The starting design was an antibody Fv directed against a DUF4224 domain-containing protein, of which the sequence used here may cover a single domain.

Target sequence: MSNETPGALTFQDLQQITGYQRRSDVEKALISQGVRMFRGRCGPWTTLVLINHAGGIRAPNTERYDSDIL

Starting Fv: VH: EVQLVQSGAEVKKPGESLKISCKGSGYTFTNHFIGWVRQMPGKGLEWMGDIDPNEDLTTYSEKFKVQVTISADKSISTAYLQWSSLKASDTAMYYCARGAPGRNIWGFRLLVYWGQGTLVTVSS VL: DIVMTQTPLSLSVTPGQPASISCRSSQSLVNFNGITNLHWYLQKPGQSPQLLIYKVSNRAYGVPDRFSGSGSGTDFTLKISRVEAEDVGVYYCSQSLKVPVTFGQGTKVEIK

Predicted starting complex, target first:
Amino acid sequence: MSNETPGALTFQDLQQITGYQRRSDVEKALISQGVRMFRGRCGPWTTLVLINHAGGIRAPNTERYDSDIL
Amino acid sequence: EVQLVQSGAEVKKPGESLKISCKGSGYTFTNHFIGWVRQMPGKGLEWMGDIDPNEDLTTYSEKFKVQVTISADKSISTAYLQWSSLKASDTAMYYCARGAPGRNIWGFRLLVYWGQGTLVTVSS
Amino acid sequence: DIVMTQTPLSLSVTPGQPASISCRSSQSLVNFNGITNLHWYLQKPGQSPQLLIYKVSNRAYGVPDRFSGSGSGTDFTLKISRVEAEDVGVYYCSQSLKVPVTFGQGTKVEIK
Repeated sequence: MSNETPGALTFQDLQQITGYQRRSDVEKALISQGVRMFRGRCGPWTTLVLINHAGGIRAPNTERYDSDIL
Repeated sequence: EVQLVQSGAEVKKPGESLKISCKGSGYTFTNHFIGWVRQMPGKGLEWMGDIDPNEDLTTYSEKFKVQVTISADKSISTAYLQWSSLKASDTAMYYCARGAPGRNIWGFRLLVYWGQGTLVTVSS
Repeated sequence: DIVMTQTPLSLSVTPGQPASISCRSSQSLVNFNGITNLHWYLQKPGQSPQLLIYKVSNRAYGVPDRFSGSGSGTDFTLKISRVEAEDVGVYYCSQSLKVPVTFGQGTKVEIK
């Protein structure tokens, strides 16, 4: 079912990406990063589009540092 | 300018506790992860773990998970690495490093700015 | 854990000559967004590591253009077009795709 949504990221995918294991910790990481999520029975999930939207707001050019790096 | 200033060198005996610090300045402390990296004498770099000081969330390498505690005090922009009981094998240089900027879930563990290191020597 | 393997582990270079360092990862470093999380650090003698190259090919601030990175998937290369005395040190590749963050063994570059 979730495989029919292009770019979907499962709770397990998000555990790998964030390095957190607990549902609440993964949710905190997504909230802290401005990533909109869906709260399912098997844990939070999101989409690649939603993650990129959040990242694009803060880092519109992923090939360059922002001022905090430089 | 971004700076990470670590506490000074330590000479300890096995079984003693230790808490070393990393103070960040020149940026908003709660916007970035602080990671800890060990370098044993003559050896390479080993990531130990990191902390998100805004959420007080920690991640550990399994190797270090039960050996150290990572913490932060955001009111003074300082991260900590601590041992409850040091071993001779803990003798190493310890670096703190600030993660990549912003809200970027894909790359926040890129280690951009590094502290000067804290040499910890544990011997009888 | 993602294992990072560097070759060579030591490199002795005549000043002004090119140098090349290989890094291989035990699995792909490409994330779901298509970004490759491979980085290079330089640790000069007696100094902290410093970021040299991030995301395969992007030079960090202040890094001279004689340094370049390339590669894809699991195979990566750092090149120095003309080695200078100030380039001496240990070069590490690193991945930030998965926890734990891991480093290669290091490549010591020295002038002969």

All structures and binding outcomes described here were computed, and none was measured experimentally. Heavy- and light-chain residues carry the prefixes H: and L:, target residues have no prefix, and numbering is sequential along each chain.

In the starting model, CDR-H3 lay against a largely nonpolar helical surface. H:I105 contacted I17, T18 and Q33, H:W106 met I17, L48 and I51, and H:F108 and H:R109 engaged T18. From CDR-L1, L:F32 covered L9, D13 and I17, while L:N33 hydrogen-bonded to N52. CDR-H2 rested on Y20, D25, K28 and S32, CDR-L3 touched Q16 and G19, and H:V112 and CDR-L2 met the target's C-terminal segment. Each variant was made from, and compared with, the best design at that point, called the template.

## Variant 1: H:I105V/L:N33W

H:I105V/L:N33W was predicted to weaken binding. In the template, H:I105 of CDR-H3 lay against I17, T18 and Q33, with a backbone hydrogen bond to Q33, while L:N33 of CDR-L1 touched L48 and hydrogen-bonded to N52. The variant could not be placed reliably on the target. Valine offers less nonpolar surface, and tryptophan puts a bulky ring where a small amide had been, so either mutation could have been responsible. Neither was kept.

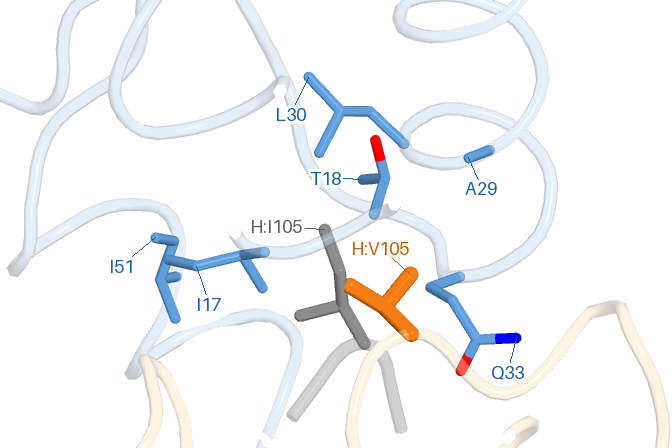
H:I105V, with the old side chain in gray, the new one in orange, and target residues I17, T18, A29, L30, Q33 and I51 in blue. Each close-up shows one of several predicted models, with close polar atoms joined by dashes; the text goes by what most predictions agree on, which may be fewer bonds.

## Variant 2: H:G102E/L:K98Q

The predicted effect of H:G102E/L:K98Q was negative. H:G102 of CDR-H3 had only grazed Q33, and L:K98 of CDR-L3 had rested against Q16. The variant's position was too uncertain to assign new contacts. A long, charged side chain may fit poorly in place of glycine, but its effect could not be separated from the loss of the lysine. The template was unchanged.

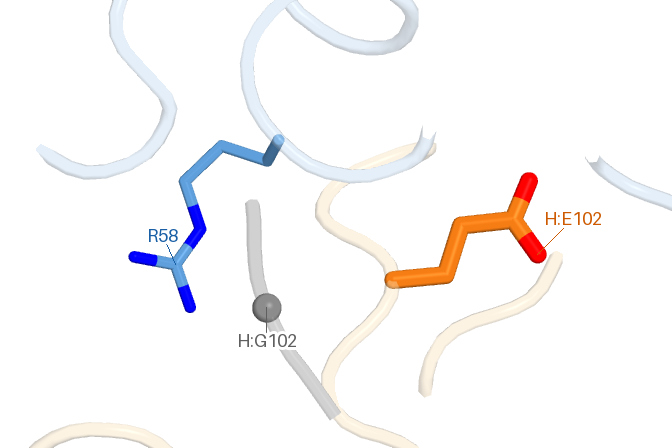
H:G102E and target residue R58, with the variant superimposed on the earlier design's pose.

## Variant 3: H:R109Q/L:Y54Q

Introducing glutamines through H:R109Q/L:Y54Q was expected to reduce affinity. H:R109 of CDR-H3 had hydrogen-bonded to the backbone of T18, whereas the framework residue L:Y54 had made only marginal contact with Y65. No dependable model of the new complex emerged. The shorter glutamine might not reach the backbone as arginine did, although removal of the tyrosine ring could also have contributed. The pair was discarded.

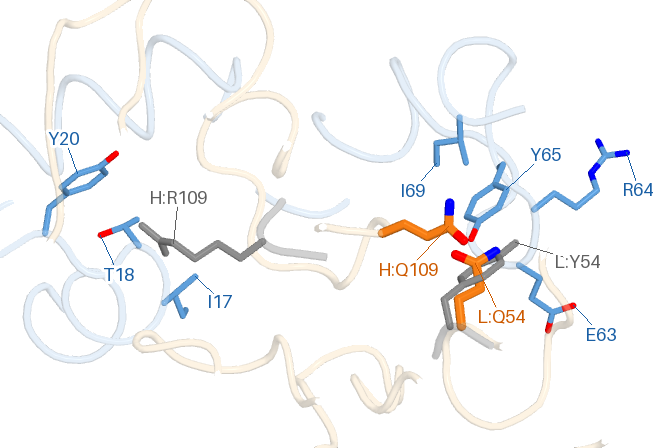
H:R109Q/L:Y54Q overlaid on the earlier design's pose, with target residues I17, T18, Y20, E63, R64, Y65 and I69.

## Variant 4: H:G102A

H:G102A was predicted to strengthen binding greatly. Where glycine had scarcely reached Q33, alanine formed a backbone hydrogen bond to it, and the Fv shifted on the target. H:E55 gained a backbone hydrogen bond to K28, and L:F32 extended its contact to Q16. H:I105 met I51 while giving up its contact with T18 and its backbone bond to Q33.

Alanine restricts backbone flexibility while adding little bulk, so it may have settled CDR-H3 into a conformation that suited the wider interface. This variant became the template.

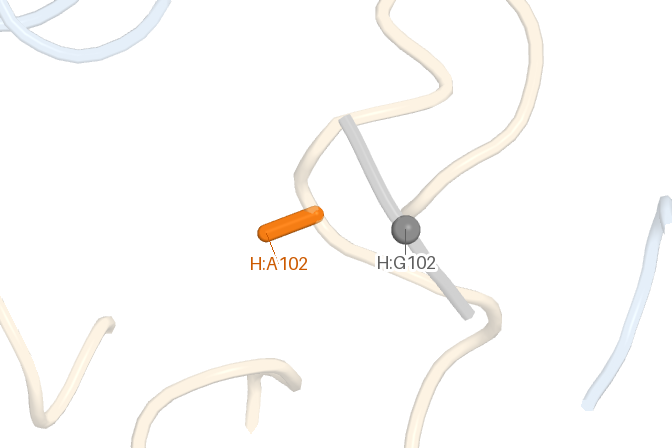
H:G102A, with the earlier binder superimposed on the new pose and no target residue near enough to be drawn.

## Variant 5: H:V112Y

The H:V112Y variant was predicted to bind far worse and was set aside. This CDR-H3 valine had made a nonpolar contact with I69, near the target's C-terminus. With tyrosine in its place, the binding orientation was poorly defined. A plausible reading is that the site accommodated a compact aliphatic group but lacked room for a phenol ring.

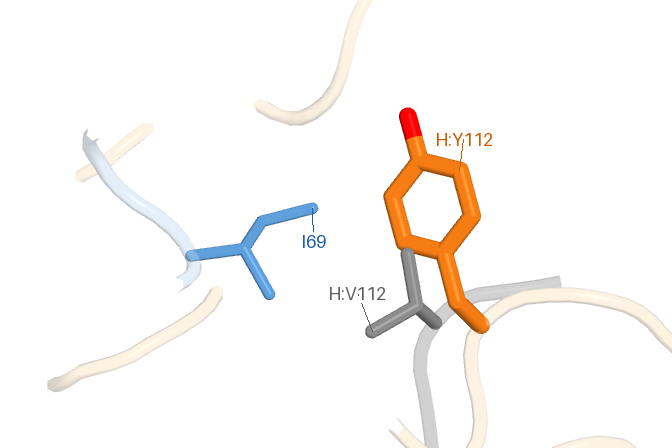
H:V112Y beside target residue I69.

## Variant 6: H:E55N

In CDR-H2, H:E55N was predicted to be beneficial. The glutamate had lain against K28 and S32, with a backbone hydrogen bond to K28. Asparagine instead hydrogen-bonded to S32, and elsewhere L:Y54 came into contact with L70. The glutamate had formed no salt bridge with the nearby lysine, so its charge may have contributed little, whereas a short amide appeared well placed to pair with the serine. H:E55N joined H:G102A in the template.

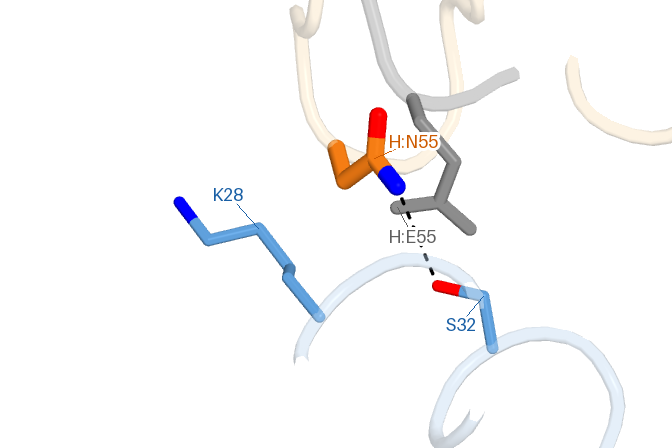
H:E55N with target residues K28 and S32.

## Variant 7: L:Y54V

The framework mutation L:Y54V had a negative predicted effect. The tyrosine had rested on L70 in the template, but valine only brushed I69, and the Fv changed position. The smaller side chain probably lacked the reach to cover the target's nonpolar C-terminal residues. Tyrosine was retained.

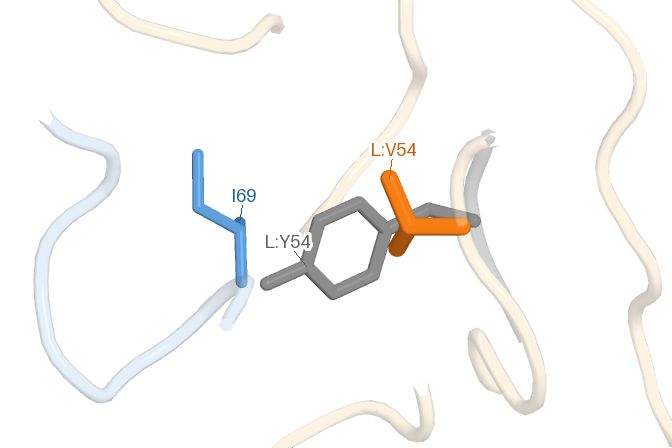
L:Y54V and target residue I69, with the earlier binder overlaid on the new pose.

## Variant 8: H:T58K/H:I105L

Together, H:T58K/H:I105L were expected to enhance affinity. In CDR-H2, threonine and lysine alike made only glancing contact with Y20. In CDR-H3, isoleucine had touched I17 and I51, while leucine kept only I51. Elsewhere, H:F33 of CDR-H1 settled against Y20, and L:Y54 lost its contact with L70.

These contacts did not clearly explain the gain. Leucine preserves nonpolar character with different branching, which may have eased the fit, but neither mutation was examined alone. Both were carried into the template.

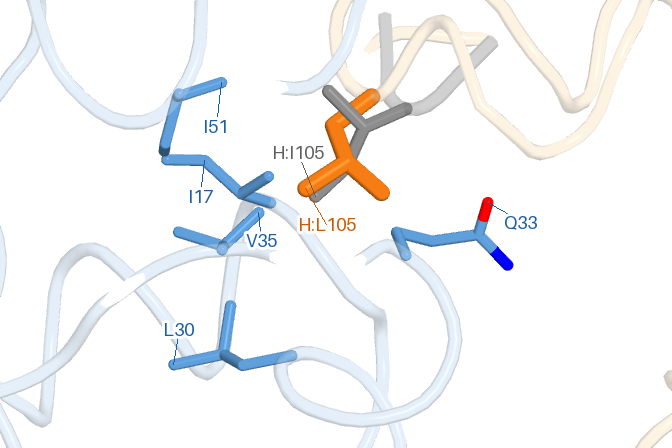
H:I105L among target residues I17, L30, Q33, V35 and I51.

## Variant 9: H:K58W/L:F32D

H:K58W/L:F32D was predicted to be strongly deleterious. Like the lysine before it, H:W58 hardly engaged Y20. In CDR-L1, L:F32 had covered L9, D13, Q16 and I17, whereas aspartate retained only the L9 contact and brought a negative charge close to D13. H:P101 gained contact with L70, but H:F33 parted from Y20, L:I35 from N61 and L:K98 from Q16.

Lost aromatic packing and charge repulsion offered a likely explanation, although a contribution from the tryptophan could not be excluded. Neither mutation was adopted.

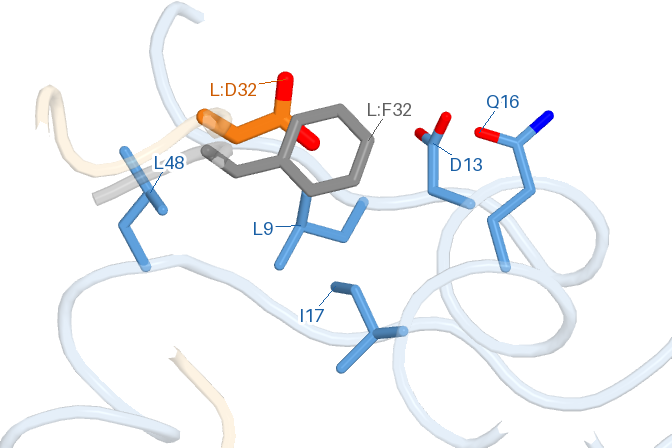
L:F32D with target residues L9, D13, Q16, I17 and L48.

## Variant 10: H:V112R

Weaker binding was predicted for H:V112R. Arginine still lay against I69, as valine had, but the Fv moved, separating H:F33 from Y20, H:P101 from D68 and L:I35 from N61. Taken with the tyrosine variant, this suggested that a large side chain at this CDR-H3 position disturbed the surrounding interface even when the local contact survived. The template kept its valine.

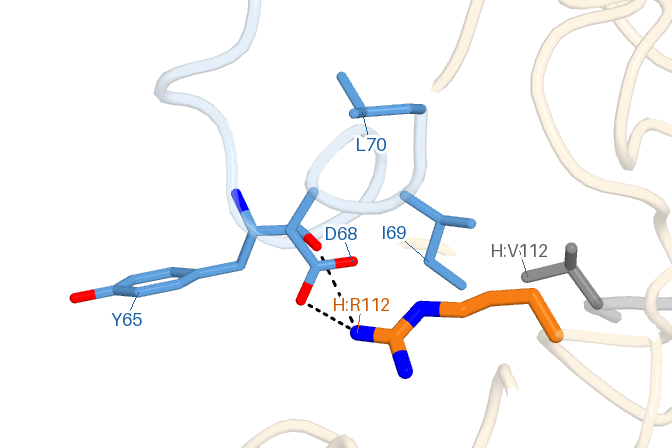
H:V112R with target residues Y65, D68, I69 and L70.

## Variant 11: H:N55Q

H:N55Q, which lengthened the CDR-H2 side chain by a methylene group, was expected to reduce affinity. In the current template, asparagine touched K28, made a backbone hydrogen bond to it and hydrogen-bonded to S32. Glutamine preserved these interactions and also pressed against S32, while H:F33 lost contact with Y20.

The local contacts did not account for the decline. Because asparagine was favored over both glutamate and glutamine, the shorter side chain may have reached S32 with less strain or less loss of flexibility. It remained in the template.

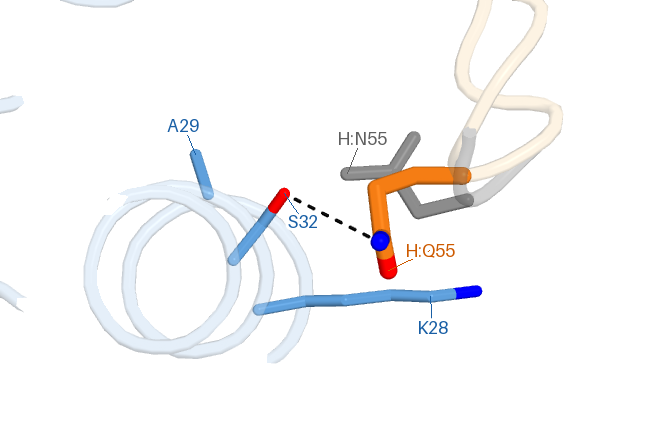
H:N55Q beside target residues K28, A29 and S32.

## Variant 12: L:N33I/L:Y54W

For L:N33I/L:Y54W, the predicted effect was strongly negative. In the template, L:N33 hydrogen-bonded to N52, lay against P60 and shared a backbone-to-backbone hydrogen bond with N61, while L:Y54 contacted I69. The variant gave no trustworthy binding geometry. Isoleucine cannot form side-chain hydrogen bonds, and tryptophan may have crowded the target's C-terminal segment, but their separate effects were unresolved. The pair was not retained.

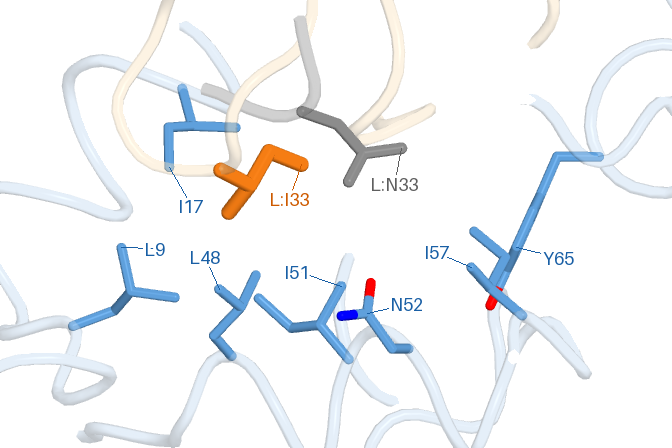
L:N33I with target residues L9, I17, L48, I51, N52, I57 and Y65.

## Variant 13: H:L110R

H:L110R was predicted to be roughly neutral. The CDR-H3 leucine had only skimmed I69, and arginine made similarly faint contact with L70. The contacts of H:F33 with Y20 and H:P101 with D68 disappeared without evident cost. Tolerance of such different side chains was consistent with a position at the margin of the interface. The template was left as it was.

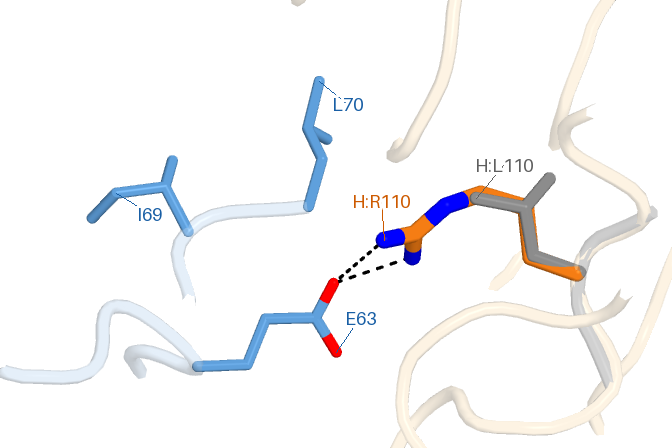
H:L110R with target residues E63, I69 and L70.

## Variant 14: L:F32Q

With L:F32Q, the Fv was predicted to bind much worse. In place of the ring's contacts with L9, D13, Q16 and I17, glutamine touched L9 and L48 and hydrogen-bonded to D13. The binder shifted, bringing H:P101 against L70, H:L105 against Q33 and H:W106 against L9. Meanwhile, H:F33 left Y20, H:P101 left D68, and H:R103 lost its backbone hydrogen bond to Q33.

This variant isolated the CDR-L1 position and added no charge. It therefore suggested that the broad nonpolar face of phenylalanine mattered in itself and that a new hydrogen bond could not replace it. The mutation was rejected.

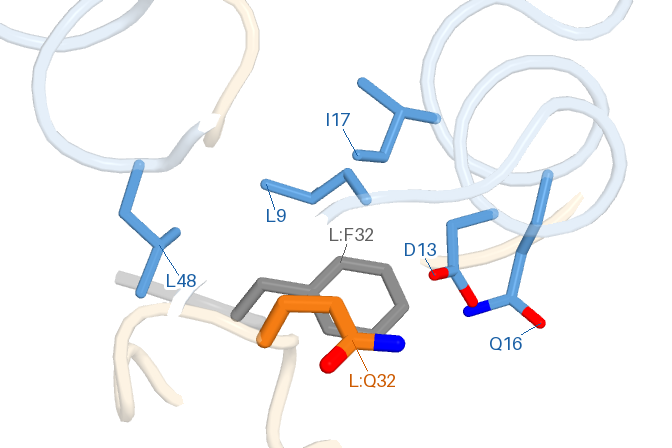
L:F32Q among target residues L9, D13, Q16, I17 and L48.

## Variant 15: L:L97R

L:L97R was expected to leave affinity essentially unchanged. The CDR-L3 leucine had made minimal contact with Q16, whereas arginine hydrogen-bonded to it. H:F33 again lost its contact with Y20. A hydrogen bond at the rim of an interface competes with water, which may explain the lack of a net gain. The mutation was not carried forward.

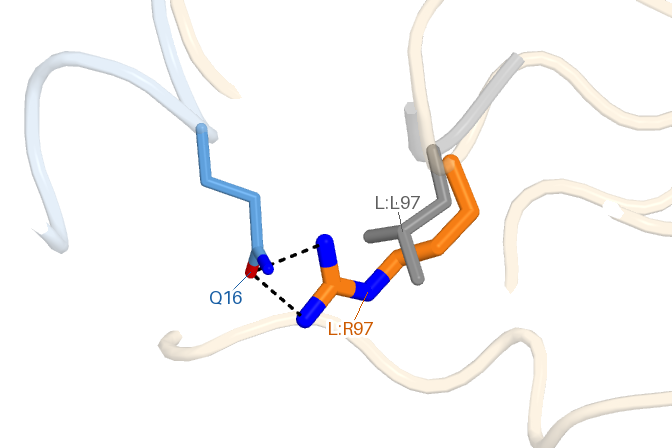
L:L97R beside target residue Q16.

## Final design and target preferences

The best design overall was variant 8, which carried H:E55N/H:T58K/H:G102A/H:I105L and was predicted to bind far better than the starting Fv.

Final Fv: VH: EVQLVQSGAEVKKPGESLKISCKGSGYTFTNHFIGWVRQMPGKGLEWMGDIDPNNDLKTYSEKFKVQVTISADKSISTAYLQWSSLKASDTAMYYCARGAPARNLWGFRLLVYWGQGTLVTVSS VL: DIVMTQTPLSLSVTPGQPASISCRSSQSLVNFNGITNLHWYLQKPGQSPQLLIYKVSNRAYGVPDRFSGSGSGTDFTLKISRVEAEDVGVYYCSQSLKVPVTFGQGTKVEIK

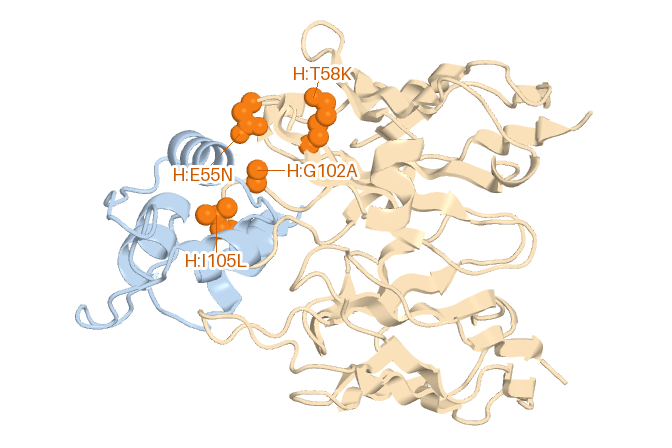
The whole final complex, with the target in pale blue, the binder in pale orange and the side chains that differ from the start as orange spheres.

The final interface was modelled with confidence. Its nonpolar center comprised H:W106 against I17, L48 and I51, H:L105 against I51, H:F108 against T18, and L:F32 across L9, D13, Q16 and I17. H:W106 and L:N33 hydrogen-bonded to N52, and H:R109 to the backbone of T18. The backbone bond to Q33 now came from H:R103, which also formed a salt bridge with D68. In CDR-H2, H:N55 engaged K28 and S32, while H:L57 covered Y20, D25, K28 and A29. H:P101, H:V112 and L:Y54 gathered around I69, whose backbone accepted a hydrogen bond from H:R98. Several of these residues, including H:W106 and H:L57, were never mutated, so their importance rested on the modelled contacts alone.

Among the side chains compared through single mutations, the predictions favored an aromatic phenylalanine at L:32, a small alanine at H:102, a short amide at H:55, a compact valine at H:112 and tyrosine at L:54. With less certainty, because the evidence came from paired mutations, they favored leucine at H:105 together with lysine at H:58, and retention of L:N33, L:K98 and H:R109. Arginine at the peripheral positions H:110 and L:97 brought no predicted advantage. The predictions argued against polar or acidic replacements for L:F32, bulky residues at H:112, longer side chains at H:55 and a small one at L:54.